The target was the REDY-like protein HapK from Phyllobacteriaceae.

Target sequence: MSPTRTEATMRRMLVFFSLKPETDPKAYEEWARTVDIPEVNAFDSVASFTVHRCASTVGDKPSPHDYVEILDVSDPQAFDEDLVSDTMKALARDFAQYAEPPAFVWTEPL

Starting nanobody, numbered sequentially along the chain: QVQLVETGGGLVQPGGSLRLSCTASGFTFSKNVMTWYRQAPGKQRELVAVISSSGGTTNYTDSVRGRFTISRDNTKNMVYLQMNSLKPEDTAVYYCNVILDNSWGQGTQVTVSS

Co-folded model of the target and the binder:
Amino acid sequence: MSPTRTEATMRRMLVFFSLKPETDPKAYEEWARTVDIPEVNAFDSVASFTVHRCASTVGDKPSPHDYVEILDVSDPQAFDEDLVSDTMKALARDFAQYAEPPAFVWTEPL
Amino acid sequence: QVQLVETGGGLVQPGGSLRLSCTASGFTFSKNVMTWYRQAPGKQRELVAVISSSGGTTNYTDSVRGRFTISRDNTKNMVYLQMNSLKPEDTAVYYCNVILDNSWGQGTQVTVSS
Repeated sequence: MSPTRTEATMRRMLVFFSLKPETDPKAYEEWARTVDIPEVNAFDSVASFTVHRCASTVGDKPSPHDYVEILDVSDPQAFDEDLVSDTMKALARDFAQYAEPPAFVWTEPL
Repeated sequence: QVQLVETGGGLVQPGGSLRLSCTASGFTFSKNVMTWYRQAPGKQRELVAVISSSGGTTNYTDSVRGRFTISRDNTKNMVYLQMNSLKPEDTAVYYCNVILDNSWGQGTQVTVSS
């Protein structure tokens, strides 16, 4: 079995978001740990998907976002097909019940 | 910058058909997954249809499956929504967009009324 594509084709997306006021953070985080993270990582096009709570800032100021996701895509063309899948549709629907619309930002290494 | 212009909306009777068009510019259209969303008065914007960058794969919200068809023409930078068997609950402003983008244009109004 061939490995996933090398980091030479890797694209990293950062996803910034905050929960809706009515969302229990424990409920969101349980869903993220048990559904979102495992299912997104199961796509062959995805090399890594992690979700990070913004727990503190330097200087103890409020974070502008509650969470950031870090998504490493090893096969961008295959990822485009995965975005159309029933799995991704269901994940996006469920995510929208917990969170305000996120900012999705593709990045490029310097 | 991304520009998306929706056209083709109008007033139609139940059971009728409409074809929506979206003209895209300001990005590499053929490399992007495209969507149609709709927003009815007093409701949240909801996904209607999605199409892969090549046009080879499509998906739909359940309430429109079998009645609506999303398609694209990468040579013309256009995405379409063919809407058949229209129902009053399809009444909404329809928006096209690049997947995952949260910037919205003016949309095109579809009204299904007897």

All structures and changes in binding described here were predicted, not measured.

Following V50→Y + T58→W, the nanobody was predicted to bind far less tightly than the starting design, which remained the current lead. In CDR2, V50 had rested against target V84, while T58 only grazed it. The variant could not be placed reliably, perhaps because the aromatic rings needed more room than was available.

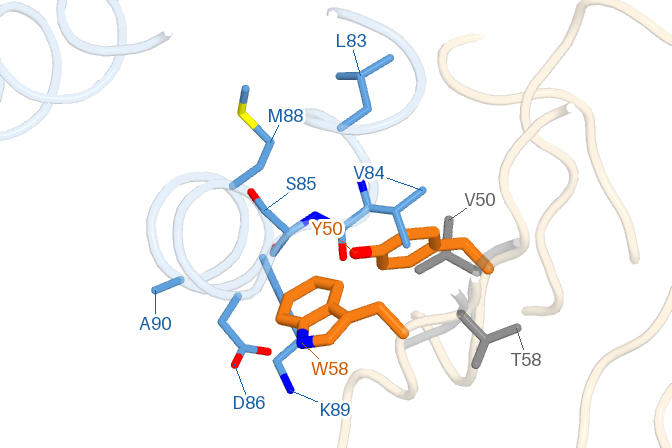
V50→Y + T58→W overlaid on the earlier pose near target V84, with old side chains gray, new ones orange and target residues blue. Dashes in these pictures mark polar contacts in a single prediction; a bond that most other predictions lack is treated as absent in the text.

After S53→K, predicted affinity was much lower, and the binding position became uncertain. S53 in CDR2 had lain at the edge of target D80. Lysine might have paired with that acid, but its length probably mattered more than its charge.

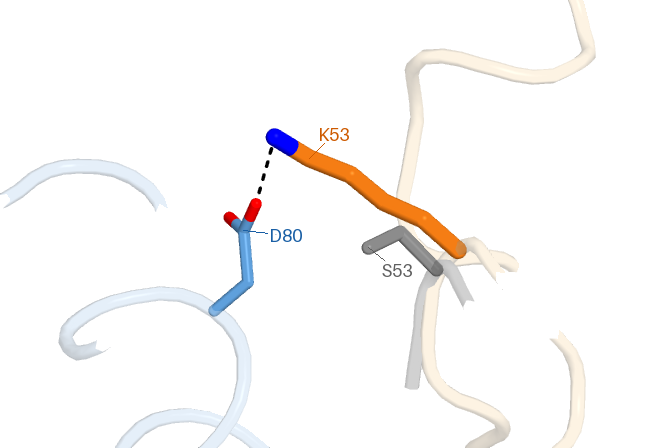
S53→K beside target D80.

All told, the V33→N + S54→K variant bound far more weakly in the model. V33 in CDR1 had leaned on target D80, and S54 in CDR2 had skimmed target E81. No dependable complex emerged, so the cost of a polar amide at 33 could not be separated from that of a long cation at 54.

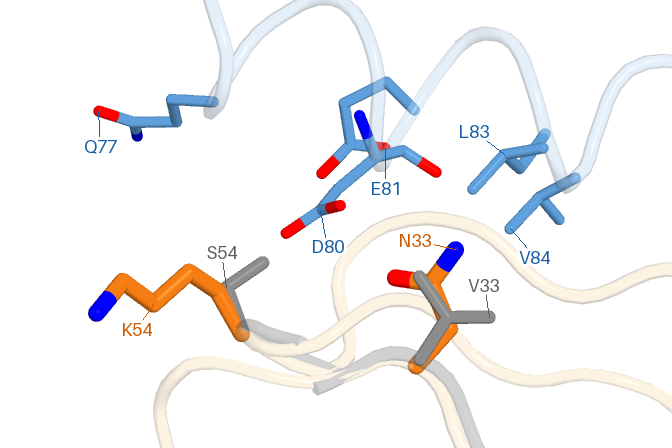
V33→N + S54→K overlaid on the earlier pose near target D80 and E81.

Against the target, the T57→Y + N59→I variant was predicted to perform far worse than the current lead, with no clear binding position. In CDR2, T57 had hydrogen-bonded to target E81, and N59 to target D86 and the backbone of V84. Both also lay against V84. Isoleucine could not supply the amide's bonds, a plausible part of the loss.

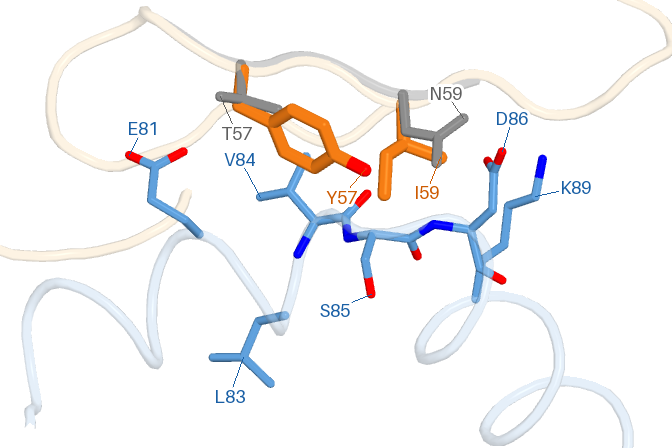
T57→Y + N59→I overlaid on the earlier pose near target E81, V84 and D86.

Following K31→V + S53→G, modelled binding was far weaker and the pose unreliable. K31 in CDR1 and S53 had both made only slight contact with target D80, so direct contacts explained little. Lost charge attraction or a looser CDR2 may have contributed.

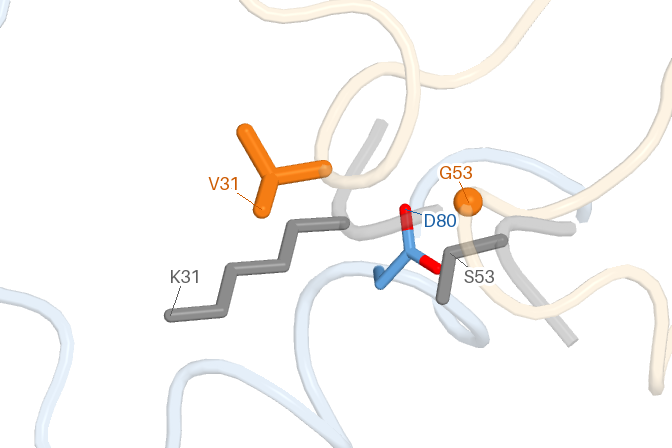
K31→V + S53→G beside target D80.

After T57→K + L100→F, predicted affinity was higher, and this design became the current lead. K57 gave up threonine's hydrogen bond and lay along target E81 and V84. In CDR3, F100 kept leucine's contacts with target M13 and F104 and also reached L83, suggesting that the ring filled this hydrophobic patch better. The backbone of binder S53 gained a hydrogen bond to target D80 as well. Neither replacement could be credited alone.

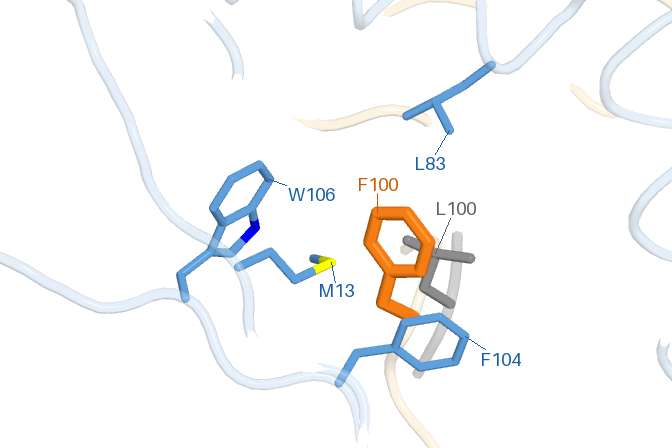
L100→F among target M13, L83, F104 and W106.

All told, the S52→Y variant was computed to bind far more weakly. S52 in CDR2 had only brushed target D80 and V84 in the current lead. With tyrosine there was no trustworthy pose, suggesting that the gap beside this helix was too narrow for a ring.

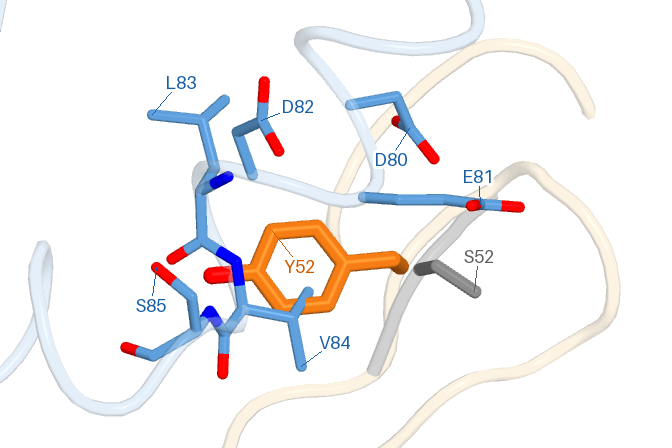
S52→Y overlaid on the earlier pose near target D80 and V84.

Against the target, the K57→E + I99→V variant performed better in the prediction and became the current lead. E57 kept the contact with target V84 but eased away from E81, while the shorter V99 in CDR3 largely withdrew from target L83. Binder V33 now met L83, and framework L47 met target K89, although binder D62 lost its salt bridge to that lysine. The gain may have come from a small resettling of the interface, since the replaced residues' own contacts did not explain it.

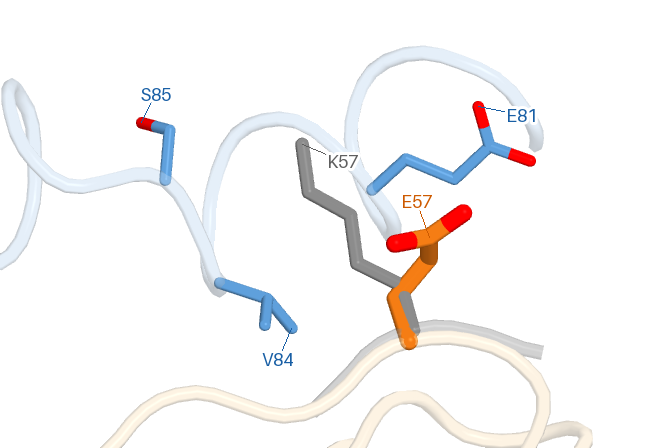
K57→E beside target E81, V84 and S85.

Following S52→N, the nanobody was predicted to bind more tightly, and this design took over as the current lead. Where serine had hardly reached target D80, asparagine sat against it and formed a hydrogen bond. The amide appeared long enough to engage the carboxylate without the bulk of tyrosine.

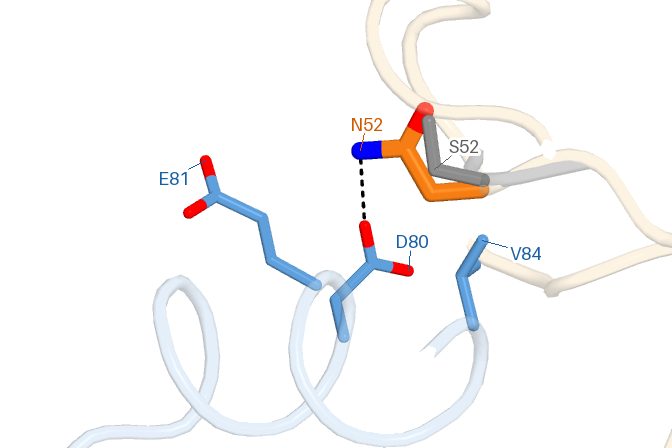
S52→N beside target D80, E81 and V84.

After N52→S + F100→L, computed affinity was much lower. Restoring serine removed the hydrogen bond from position 52 to target D80. F100 had by now also reached target F79, whereas leucine retained only M13, L83 and F104. Undoing S52→N alone would have returned to the previous lead, a more modest step down, so losing the ring probably added to the cost.

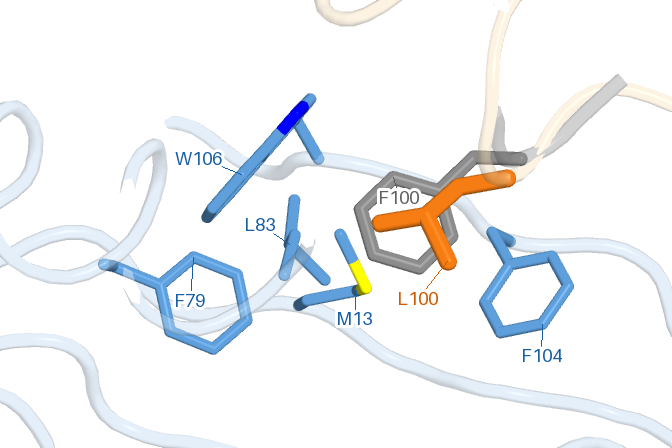
F100→L among target M13, F79, L83, F104 and W106.

All told, the V50→D + S53→N variant was predicted to bind far more weakly, and its placement was uncertain. V50 had made a nonpolar contact with target V84, a poor setting for a carboxylate. S53 in the current lead hydrogen-bonded to target D80 through both backbone and side chain, an arrangement that asparagine may have disturbed.

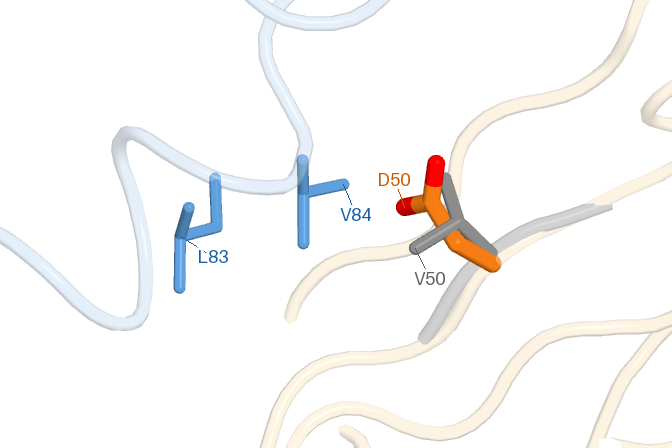
V50→D overlaid on the earlier pose near target L83 and V84.

Against the target, the N52→F + T58→S variant performed far worse than the current lead in the model, yielding no credible complex. Phenylalanine lacked the amide that had bonded to target D80, and T58 had been only marginally in contact with target V84. The earlier tyrosine result made the ring at 52 the likelier cause.

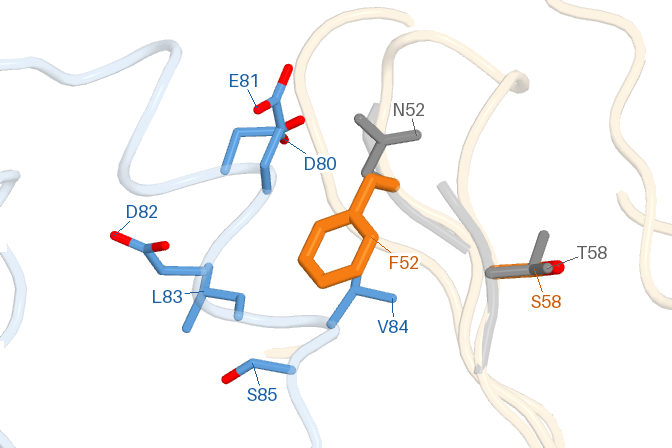
N52→F + T58→S overlaid on the earlier pose near target D80 and V84.

Following F100→V, the nanobody was expected to bind far less tightly. Valine still met target M13 and F104 but fell short of F79 and L83, and N102 in CDR3 lost its hydrogen bond to the backbone of target P102. Binder N52 gained contact with target V84 and the salt bridge from binder D62 to target K89 returned, but these apparently could not offset an underfilled hydrophobic patch.

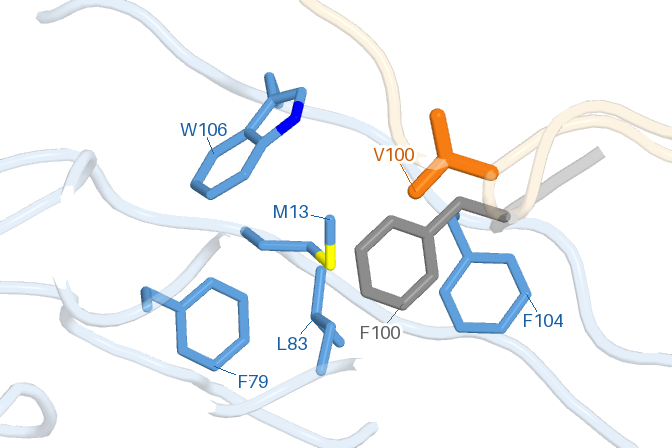
F100→V among target M13, F79, L83, F104 and W106.

After S53→G + S54→F, predicted affinity was much lower, with no well-defined pose. Glycine removed the hydroxyl that had bonded to target D80. Phenylalanine put a large nonpolar group where S54 had just skirted the same acid. Either replacement could have unsettled this turn of CDR2.

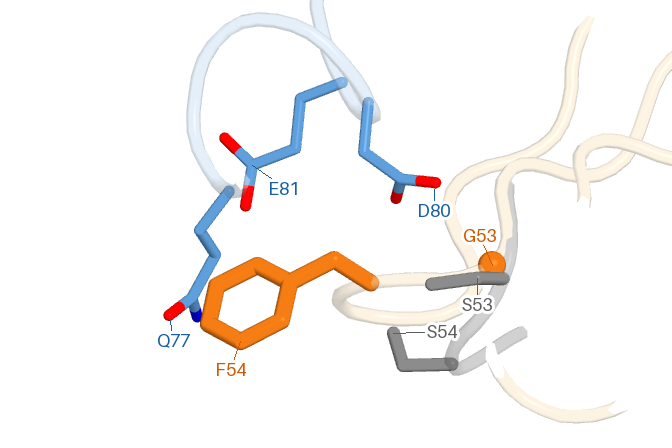
S53→G + S54→F overlaid on the earlier pose near target Q77, D80 and E81.

All told, the V33→L + E57→D variant bound far more weakly in the computation and could not be positioned with confidence. V33 had fitted against target D80 and L83, where leucine may have been too long. E57 had lain along target E81 and V84 despite sharing the charge of E81, and aspartate kept that charge with less chain available for packing.

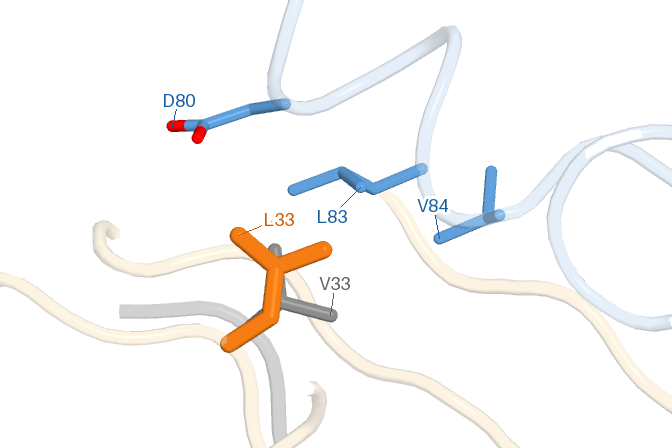
V33→L beside target D80, L83 and V84.

Against the target, the F100→A variant was predicted to perform far worse than the current lead. Alanine touched target F104 and W106 but lost M13, F79 and L83. Binder L47 also left target K89, while binder D62 regained its salt bridge there and binder N102 met target A103. As with valine, the result suggested that peripheral gains could not replace the ring.

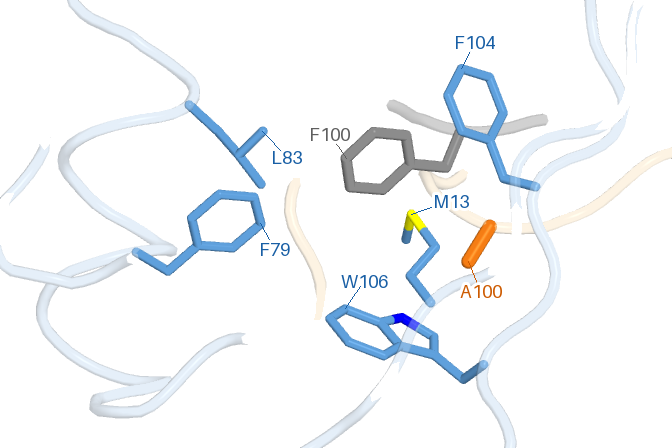
F100→A among target M13, F79, L83, F104 and W106.

Following I51→M + N52→R, modelled binding was far weaker and no reliable arrangement was found. I51 in CDR2 had been almost out of reach of target V84, whereas N52 had bonded directly to target D80. Arginine offered a complementary charge but, like the aromatic residues, was probably too large for position 52. The effect of methionine was not isolated.

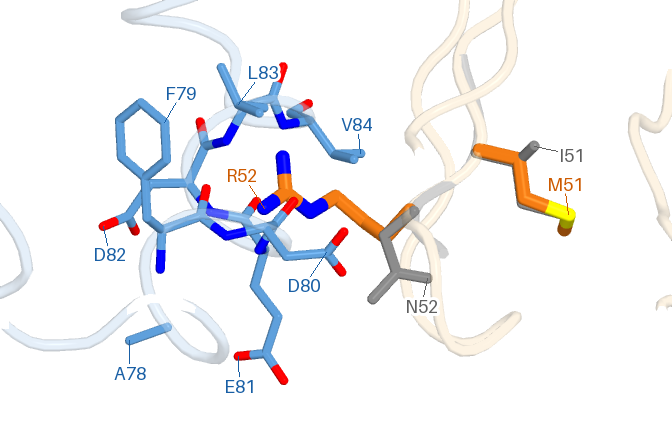
I51→M + N52→R overlaid on the earlier pose near target D80 and V84.

After N52→S + E57→R, predicted affinity was lower. R57 lay along target E81 and V84 and removed the like-charge pairing, but formed no salt bridge. S52 again lost the hydrogen bond to target D80. That loss could have accounted for the decline, leaving no clear charge preference at 57.

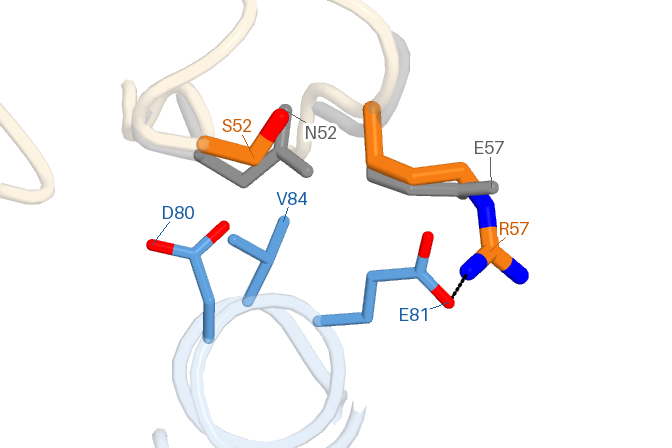
N52→S + E57→R beside target D80, E81 and V84.

All told, the S53→Q variant was predicted to bind far more weakly, with an unresolved pose. Serine had held target D80 through its backbone and hydroxyl. Glutamine could also donate hydrogen bonds, but probably not at such short range, consistent with the earlier lysine result.

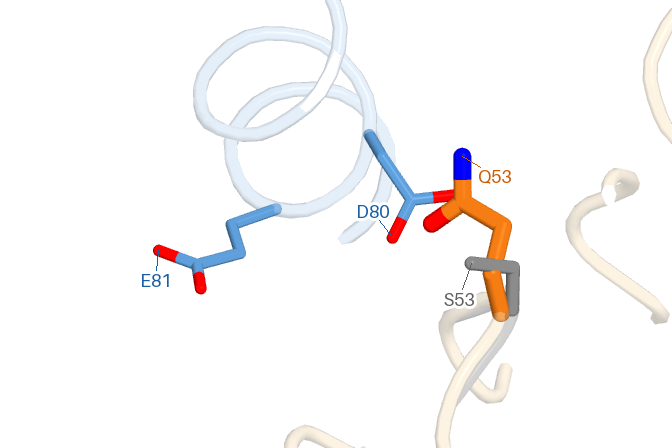
S53→Q overlaid on the earlier pose near target D80 and E81.

The best design overall carried S52→N + T57→E + I99→V + L100→F. It was predicted to bind far better than the starting nanobody, with a confidently modelled interface.

Final sequence: QVQLVETGGGLVQPGGSLRLSCTASGFTFSKNVMTWYRQAPGKQRELVAVINSSGGETNYTDSVRGRFTISRDNTKNMVYLQMNSLKPEDTAVYYCNVVFDNSWGQGTQVTVSS

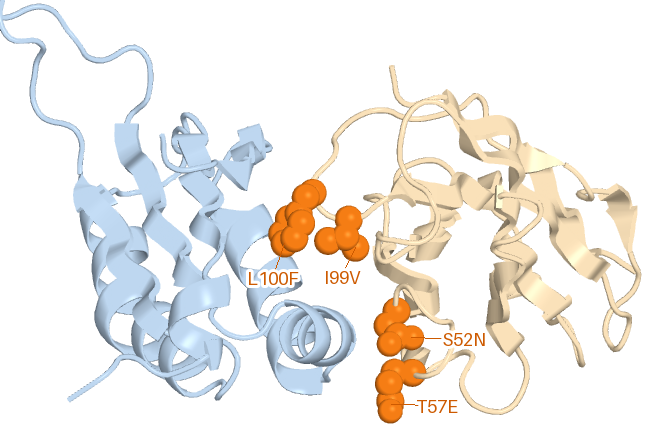
The whole final complex, with the target pale blue, the binder pale orange and side chains that differ from the start as orange spheres.

The predictions favored a large hydrophobic side chain at binder position 100, with phenylalanine spanning target M13, F79, L83 and F104 better than smaller aliphatic residues. At target D80 they favored compact hydrogen-bond donors, asparagine at binder position 52 and serine at 53. Rings at 52 and long side chains at 53 were the clearest things to avoid, and an opposite charge was no substitute for fit.

The favored design also kept binder V33 against target D80 and L83, binder V50 against target V84, and binder N59 bonded to target D86 and the V84 backbone. These positions were changed only in pairs, so their individual requirements were less certain. Position 57 accommodated threonine, lysine or glutamate beside target V84. Around this core, binder L47 and the Y60 backbone met target K89, and binder N102 bonded to the backbone of target P102, while the salt bridge from binder D62 appeared dispensable. Overall, the models favored an aromatic anchor in CDR3 and a compact, closely fitted CDR2 along the target helix.